# Antibody Fv edits against an AsnC-like helix-turn-helix protein

The target was an AsnC-like helix-turn-helix protein, or possibly one domain of it: MVHAYILVQTEVGRISTVASAIAEIPGVVSAEEAIGPYDVIVRAQAPDMDELGRLVIAQVQAVEGITRTLTCSVVSV

The starting binder was an antibody Fv: VH: QVQLVQSGAEVKKPGASVKVSCKAFGYILKHFFIHWVRQAPGQGLEWVGWIDPFNGKTNYAQKFQGRVTMTRDTSISTAYMELSRLRSDDTAVYYCARTPSPRTPLAIWGQGTMVTVSS VL: DIQMTQSPSSVSASVGDRVTIACRASESIDFWLNWYQQRPGKAPQLLIYAADFLQSGVPSRFSGSGSGTDFTLTINSLQPEDFATYYCQQSESSRATFGGGTKLEIK

Computed backbone of the complex, before any changes:
Amino acid sequence: MVHAYILVQTEVGRISTVASAIAEIPGVVSAEEAIGPYDVIVRAQAPDMDELGRLVIAQVQAVEGITRTLTCSVVSV
Amino acid sequence: QVQLVQSGAEVKKPGASVKVSCKAFGYILKHFFIHWVRQAPGQGLEWVGWIDPFNGKTNYAQKFQGRVTMTRDTSISTAYMELSRLRSDDTAVYYCARTPSPRTPLAIWGQGTMVTVSS
Amino acid sequence: DIQMTQSPSSVSASVGDRVTIACRASESIDFWLNWYQQRPGKAPQLLIYAADFLQSGVPSRFSGSGSGTDFTLTINSLQPEDFATYYCQQSESSRATFGGGTKLEIK
Repeated sequence: MVHAYILVQTEVGRISTVASAIAEIPGVVSAEEAIGPYDVIVRAQAPDMDELGRLVIAQVQAVEGITRTLTCSVVSV
Repeated sequence: QVQLVQSGAEVKKPGASVKVSCKAFGYILKHFFIHWVRQAPGQGLEWVGWIDPFNGKTNYAQKFQGRVTMTRDTSISTAYMELSRLRSDDTAVYYCARTPSPRTPLAIWGQGTMVTVSS
Repeated sequence: DIQMTQSPSSVSASVGDRVTIACRASESIDFWLNWYQQRPGKAPQLLIYAADFLQSGVPSRFSGSGSGTDFTLTINSLQPEDFATYYCQQSESSRATFGGGTKLEIK
């Protein structure tokens, strides 16, 4: 299992809608509304990095009302 | 529990219209797209279109353009599909299904509404 | 619109068999391919999304593979409850095009 955080910016007025939609995408662990430079903080997981990038990030980015995403992969030591 | 509950079976004559409802339970309707998919008896699944309940934006299959209207009423958590100028080959089970976006899978389906068009 | 072609249209098999169902897109849909199971008189149920991911609660005997234009659904140890019709569906174009379906009959 690999993990990532996806920082999401939304259209004005769509924060709660985007967060709710993202939370139901397979591979998404949580999607929380935030105060700051990003509107939604997403925690996601997948079997490997290739599947994480292809599935969760692409499906998250496909959600209506998203204007920008930034993906931070979690490093395990 | 998240579910979609559809209105009951309808019998219509050719030339009439039908309006099928899809009521959302356990979630906020405006947060998810609603697809409409139909299935004629003994046939495969056929996509009719989708609505974004947030803003009412729609996308219809070419075959239904000009005959189908999809709407919603967020105050009662209900999406609608109206099909006009009915003909016998519109006889089908009509399903609603929800998804986070148009490109994501259809994980939650209504029970279906049988619409019979007969003279 | 993107055309989806399923084959075979029906298949008969025995409990315990391995069954493979093919789905072909008229143009590349990358990984935007979903599989659904429909039992008689019931709404379709999601099995596989994004070509090869199992939906929650789906038995591990189901698997998907493929990308681009050619996709397969495999059932590795057919069970009596797997008697149903299976549909592929592309969502790359945002217009939910379905394949014609494959009816699985258990001998």

Residues are numbered sequentially along each chain, and binder residues carry the label VH or VL. All structures and effects on binding were computed rather than measured, and may be mistaken.

The site comprised two helical stretches of the target and their adjoining loops. The VH loops covered the stretch from Ser16 to Glu24, along with target loop residues Arg14 and Glu64. CDR-H3 and the VL loops shared the stretch from Arg54 to Ala62. Each mutant was made from, and compared with, the best design so far, called the incumbent.

Mutant 1. The edit was VH His31 to Tyr in CDR-H1, where the histidine lay against target Ser16, Thr17 and Ser20 and hydrogen-bonded to Ser20. It was predicted to be very harmful. No reliable binding arrangement emerged; the longer tyrosine may not have fitted against these small polar residues.

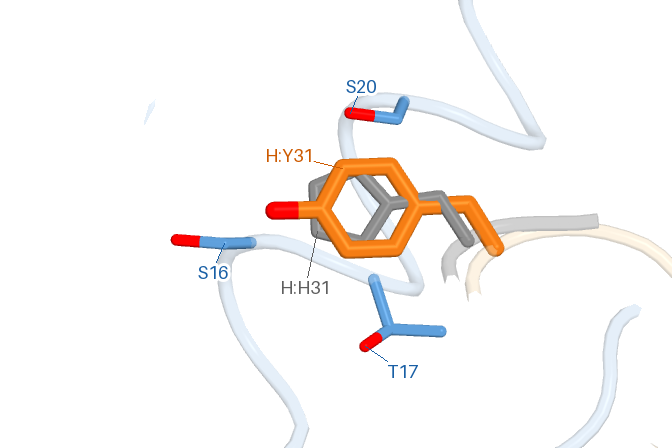
VH His31 to Tyr, with the old side chain in gray, the new one in orange, and target Ser16, Thr17 and Ser20 in blue. Here and below, any dashes link polar atoms that lie close in one sampled model; the text counts only contacts that most of the models share.

Mutant 2. VH Phe54 to Arg replaced a CDR-H2 ring that rested on target Gly13 and Arg14. The change was predicted to be severely harmful, and the Fv could not be placed with confidence. Loss of the ring was a plausible cause, perhaps compounded by a positive charge beside target Arg14.

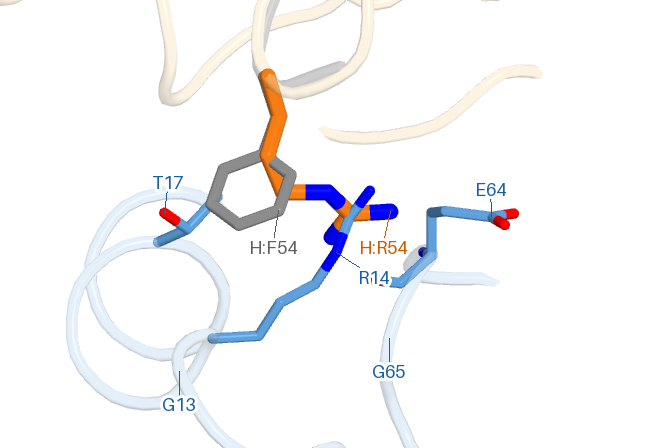
VH Phe54 to Arg, overlaid on the earlier pose, near target Gly13, Arg14, Thr17 and Glu64.

Mutant 3. VH Lys30 to Thr, VH Pro105 to Arg and VL Trp32 to Phe were combined. The lysine had grazed target Thr17 and the proline Gln59, while the tryptophan covered Ala58 and Ala62. Together the edits were predicted to be harmful. VH Thr30 remained peripheral and VH Arg105 hydrogen-bonded to target Gln59, but VL Phe32 made no lasting contact. Uncovering the alanines may have outweighed the new bond.

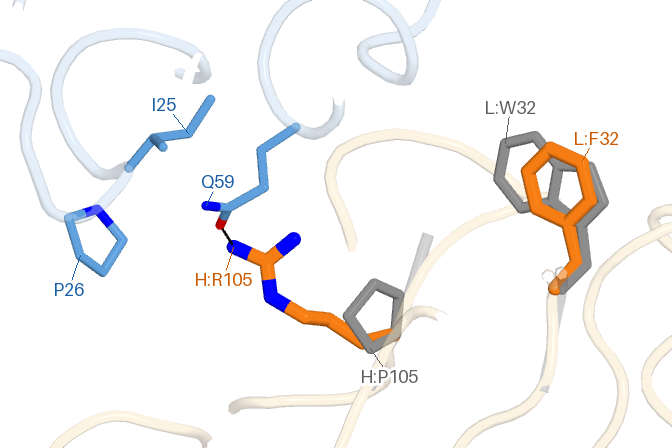
VL Trp32 to Phe and VH Pro105 to Arg, with the old binder overlaid on the new pose, and target Ile25, Pro26 and Gln59.

Mutant 4. This mutant carried VH Lys30 to Gln, VH Pro100 to Phe and VH Arg103 to Val. The proline had sat against target Ala21, whereas the lysine and arginine only brushed Thr17 and Ala62, respectively. A strongly harmful effect was predicted. The binding geometry became uncertain, possibly because the two CDR-H3 edits reshaped that loop.

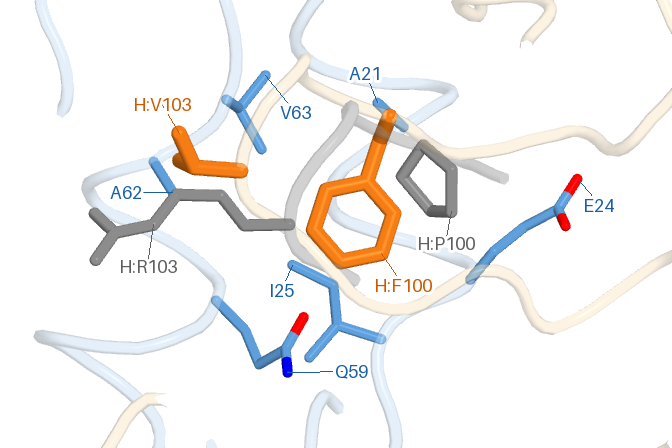
VH Pro100 to Phe and VH Arg103 to Val, with target Ala21, Glu24, Ile25 and Ala62.

Mutant 5. VL Asp52 to Ser altered the CDR-L2 residue that formed a salt bridge with target Arg54. The edit was predicted to be harmless but brought no gain, so it was not kept. Serine hydrogen-bonded to the same arginine, suggesting that a short neutral partner sufficed.

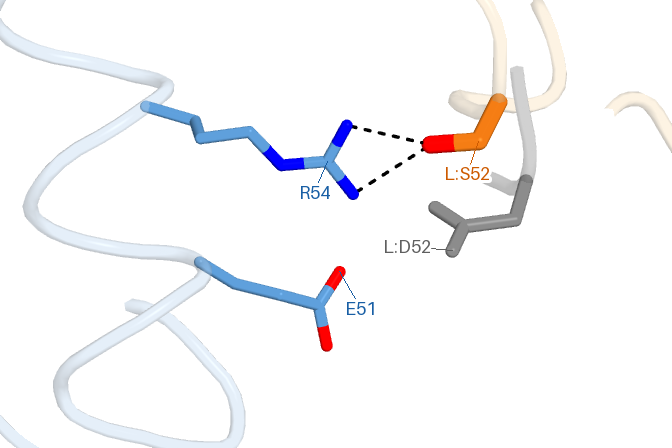
VL Asp52 to Ser beside target Glu51 and Arg54.

Mutant 6. The same partner of target Arg54 was changed again, with VL Asp52 to Gln. This was predicted to be harmful, and no dependable model of the complex resulted. Since serine had been tolerated, glutamine's greater length was a likelier cause than the missing charge.

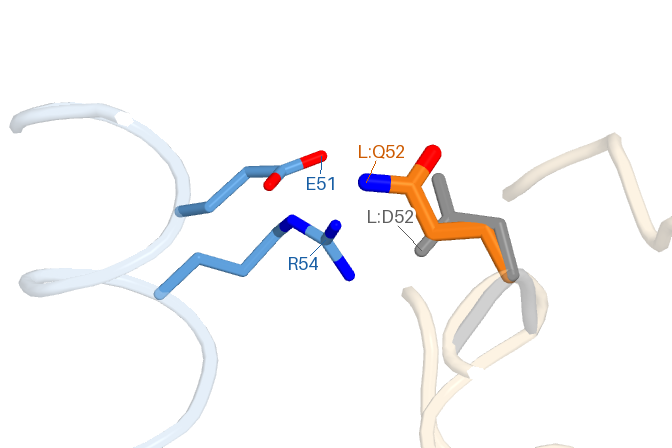
VL Asp52 to Gln, overlaid on the earlier pose, beside target Glu51 and Arg54.

Mutant 7. VH Phe54 to Thr put a small polar residue where the ring had met target Gly13 and Arg14. It was predicted to be very harmful and left the Fv's placement unresolved. With arginine and threonine both disfavored, the flat aromatic surface itself probably mattered.

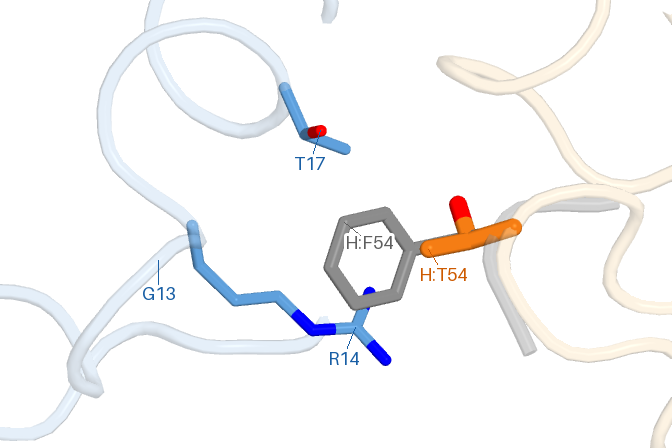
VH Phe54 to Thr near target Gly13, Arg14 and Thr17.

Mutant 8. At the base of CDR-H3, VH Arg98 to Asn replaced the salt-bridge partner of target Glu24. The prediction was that this would be highly harmful. New contacts could not be assigned, but asparagine presumably lacked both the reach and the charge to pair with the glutamate.

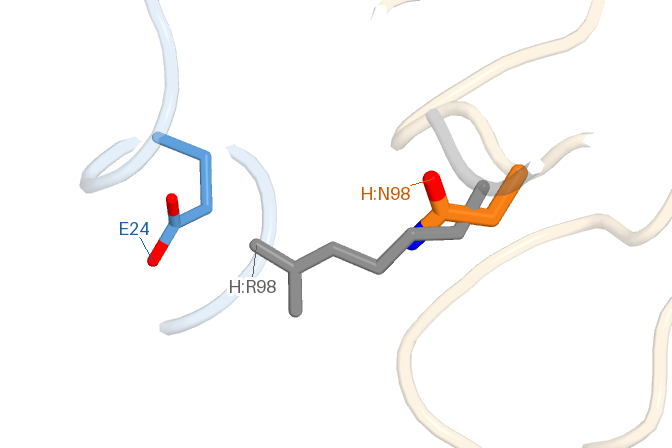
VH Arg98 to Asn with target Glu24.

Mutant 9. VH Pro105 to Gln changed a CDR-H3 residue that only skimmed target Gln59. The edit was predicted to be helpful, and this mutant became the incumbent. The new amide hydrogen-bonded to target Gln59, which a proline side chain cannot do. That bond may have outweighed losses elsewhere, including the contact of VH Pro100 with target Ala21 and the backbone hydrogen bond of VL Ala50 with target Arg54.

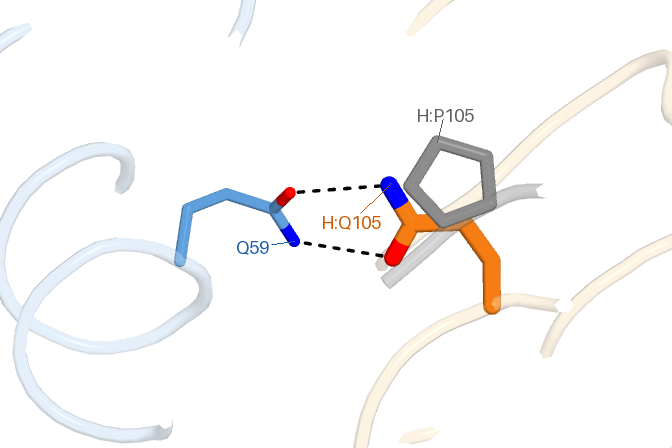
VH Pro105 to Gln with target Gln59.

Mutant 10. VH Asn55 to Asp added a negative charge in CDR-H2, where the asparagine had made glancing contact with target Arg14. The predicted effect was neutral, and the incumbent stayed. The aspartate formed no persistent contact, so it was perhaps poorly placed for a salt bridge.

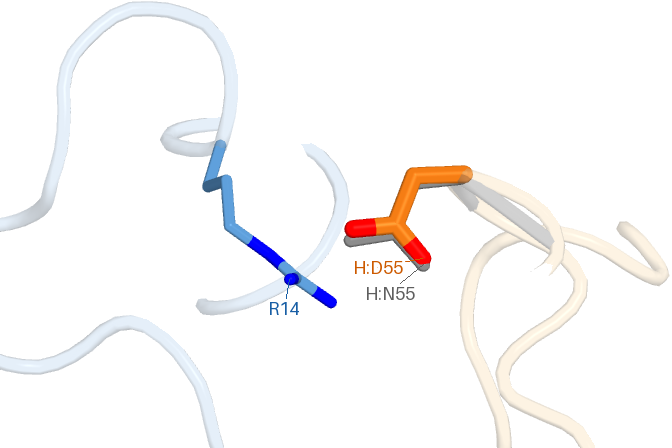
VH Asn55 to Asp with target Arg14.

Mutant 11. The edits were VH Thr99 to Ser, VH Pro100 to Ile and VL Asp52 to Asn. The threonine had no stable target contact, the proline now only brushed target Ala21, Val63 and Glu64, and the aspartate paired with Arg54. The set was predicted to be helpful, and all three edits were carried forward. VH Ile100 nestled against target Ala21, Glu24 and Ile25, VL Asn52 hydrogen-bonded to target Arg54, and VH Ser99 stayed out of the interface. VH Phe54 also traded target Gly13 for Thr17. Better filling of a largely nonpolar patch by isoleucine was a plausible explanation, although no edit was tested alone.

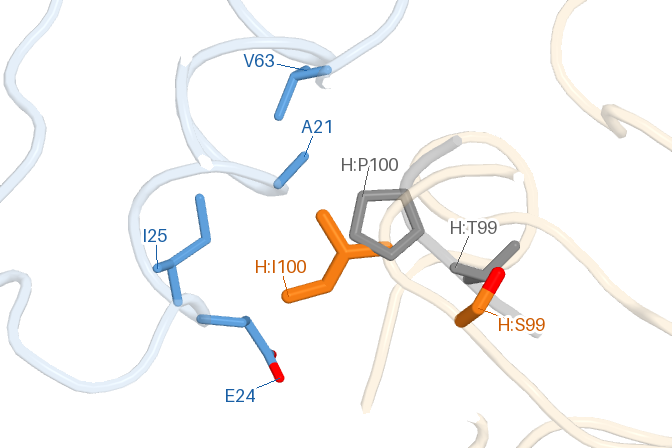
VH Pro100 to Ile and VH Thr99 to Ser, with target Ala21, Glu24, Ile25 and Val63.

Mutant 12. VL Phe53 to Gly removed a CDR-L2 ring that lay against target Glu51 and Arg54. Predicted to be helpful, it gave the new incumbent. Glycine merely grazed target Leu55, the salt bridge between VH Asp52 and target Arg14 disappeared, and VH Phe54 left target Thr17. The contacts did not explain the gain.

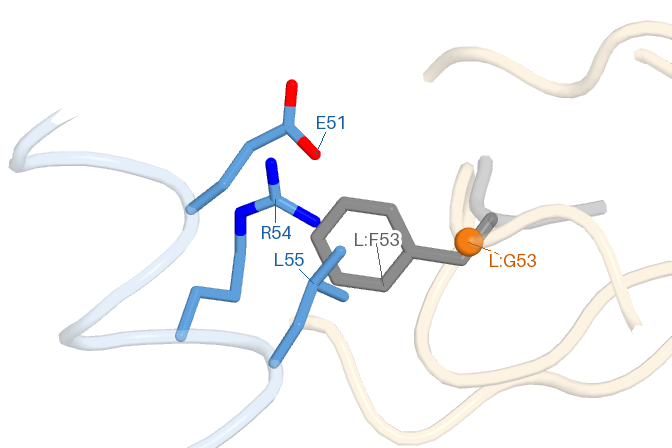
VL Phe53 to Gly near target Glu51, Arg54 and Leu55.

Mutant 13. VH Arg98 to Lys placed a different basic residue opposite target Glu24. It was predicted to be harmless, with no advantage, and was not adopted. Lysine kept the salt bridge, while elsewhere VH Asp52 regained target Arg14 and VH Gln105 lost its bond to target Gln59. Set beside mutant 8, this suggested that a long, positive side chain was the requirement.

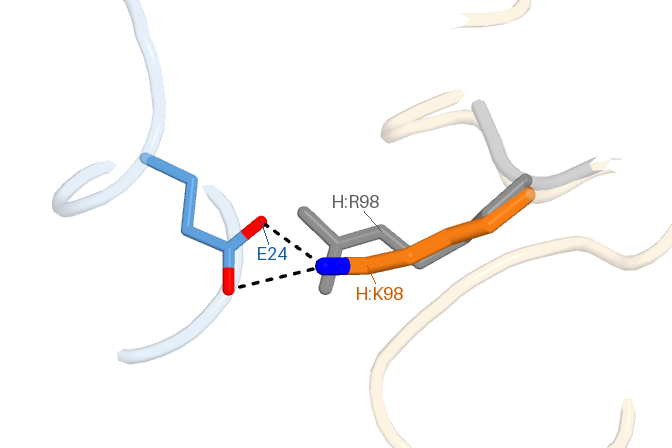
VH Arg98 to Lys with target Glu24.

Mutant 14. VH Arg98 to Lys was joined by VH Ile100 to Trp and VH Ser101 to Met. The arginine had paired with target Glu24, the isoleucine had covered Ala21, Glu24 and Ile25, and the serine had hydrogen-bonded to the Ala62 backbone. The combination was predicted to be very harmful. The salt bridge survived, but tryptophan made only faint contacts, and methionine leaned on target Ala62 and Val63 without the hydrogen bond. VH Asp52 regained target Arg14 but also approached the like-charged Glu64. As lysine alone had been tolerated, excess bulk or the lost backbone bond was the likelier cause.

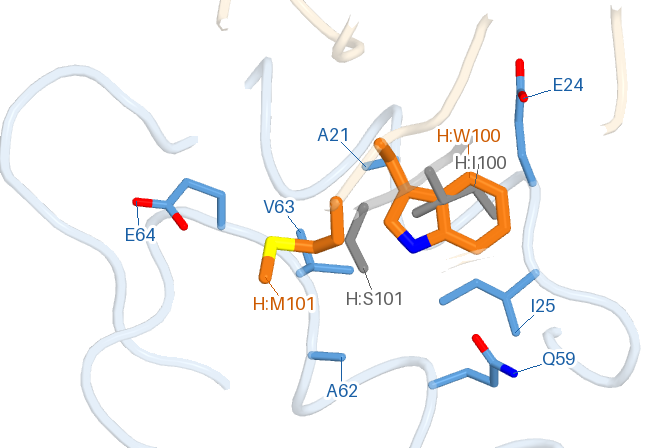
VH Ile100 to Trp and VH Ser101 to Met, with target Ala21, Ile25, Ala62 and Val63.

Mutant 15. VL Phe31 to Tyr, VL Tyr49 to Val and VL Asn52 to Val were made together. The phenylalanine had contacted target Arg54 and Ala58, the framework tyrosine had rested on Pro26 and Leu55, and the asparagine had hydrogen-bonded to Arg54. The predicted effect was strongly harmful. VL Tyr31 preserved its predecessor's contacts, but both valines scarcely reached the target. Lost nonpolar contact, the lost hydrogen bond, or both may have been responsible.

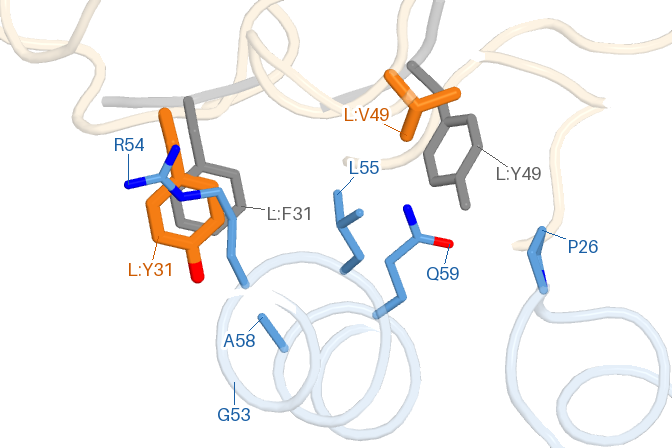
VL Phe31 to Tyr and VL Tyr49 to Val, with target Pro26, Arg54, Leu55 and Ala58.

Mutant 16. This mutant combined VH Phe33 to Ala, VL Trp32 to Phe and VL Asn52 to Asp, at positions that had engaged target Glu64, Ala58 and Arg54, respectively. It was predicted to be severely harmful. VH Ala33 lost touch with the target, whereas VL Phe32 still met target Ala58 and VL Asp52 restored the salt bridge. The missing VH ring was a plausible cause, although the VL Trp32 edit, shared with mutant 3, may have contributed.

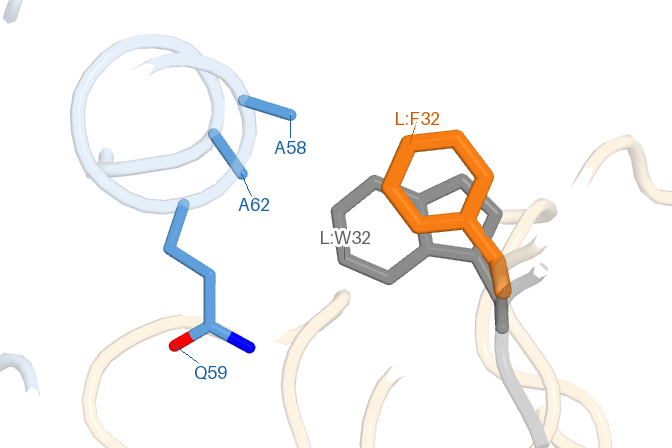
VL Trp32 to Phe near target Ala58, Gln59 and Ala62.

The best design overall was mutant 12: VH: QVQLVQSGAEVKKPGASVKVSCKAFGYILKHFFIHWVRQAPGQGLEWVGWIDPFNGKTNYAQKFQGRVTMTRDTSISTAYMELSRLRSDDTAVYYCARSISPRTQLAIWGQGTMVTVSS VL: DIQMTQSPSSVSASVGDRVTIACRASESIDFWLNWYQQRPGKAPQLLIYAANGLQSGVPSRFSGSGSGTDFTLTINSLQPEDFATYYCQQSESSRATFGGGTKLEIK

It carried VH Thr99 to Ser, VH Pro100 to Ile, VH Pro105 to Gln, VL Asp52 to Asn and VL Phe53 to Gly. It was predicted to be far better than the starting Fv, and its interface was modelled with confidence.

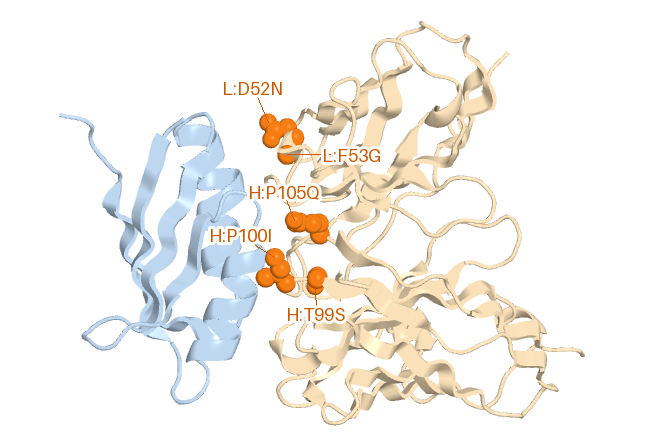
The whole final complex, with the target in pale blue, the binder in pale orange and side chains that differ from the start as orange spheres.

Around the target's first helical stretch, the predictions favored histidine at VH 31 against Ser20, an aromatic ring at VH 54 against Arg14, and a long positive side chain at VH 98 for Glu24. Along the second, they favored glutamine at VH 105 for target Gln59, a short polar residue at VL 52 for target Arg54, and glycine over phenylalanine at VL 53. Combined edits gave less direct support for isoleucine at VH 100, serine at VH 101, and the existing rings of VH Phe33, VL Trp32 and VL Tyr49. The predictions argued against shrinking those rings, crowding CDR-H3 with an aromatic residue at VH 100, or making VL 52 longer or nonpolar.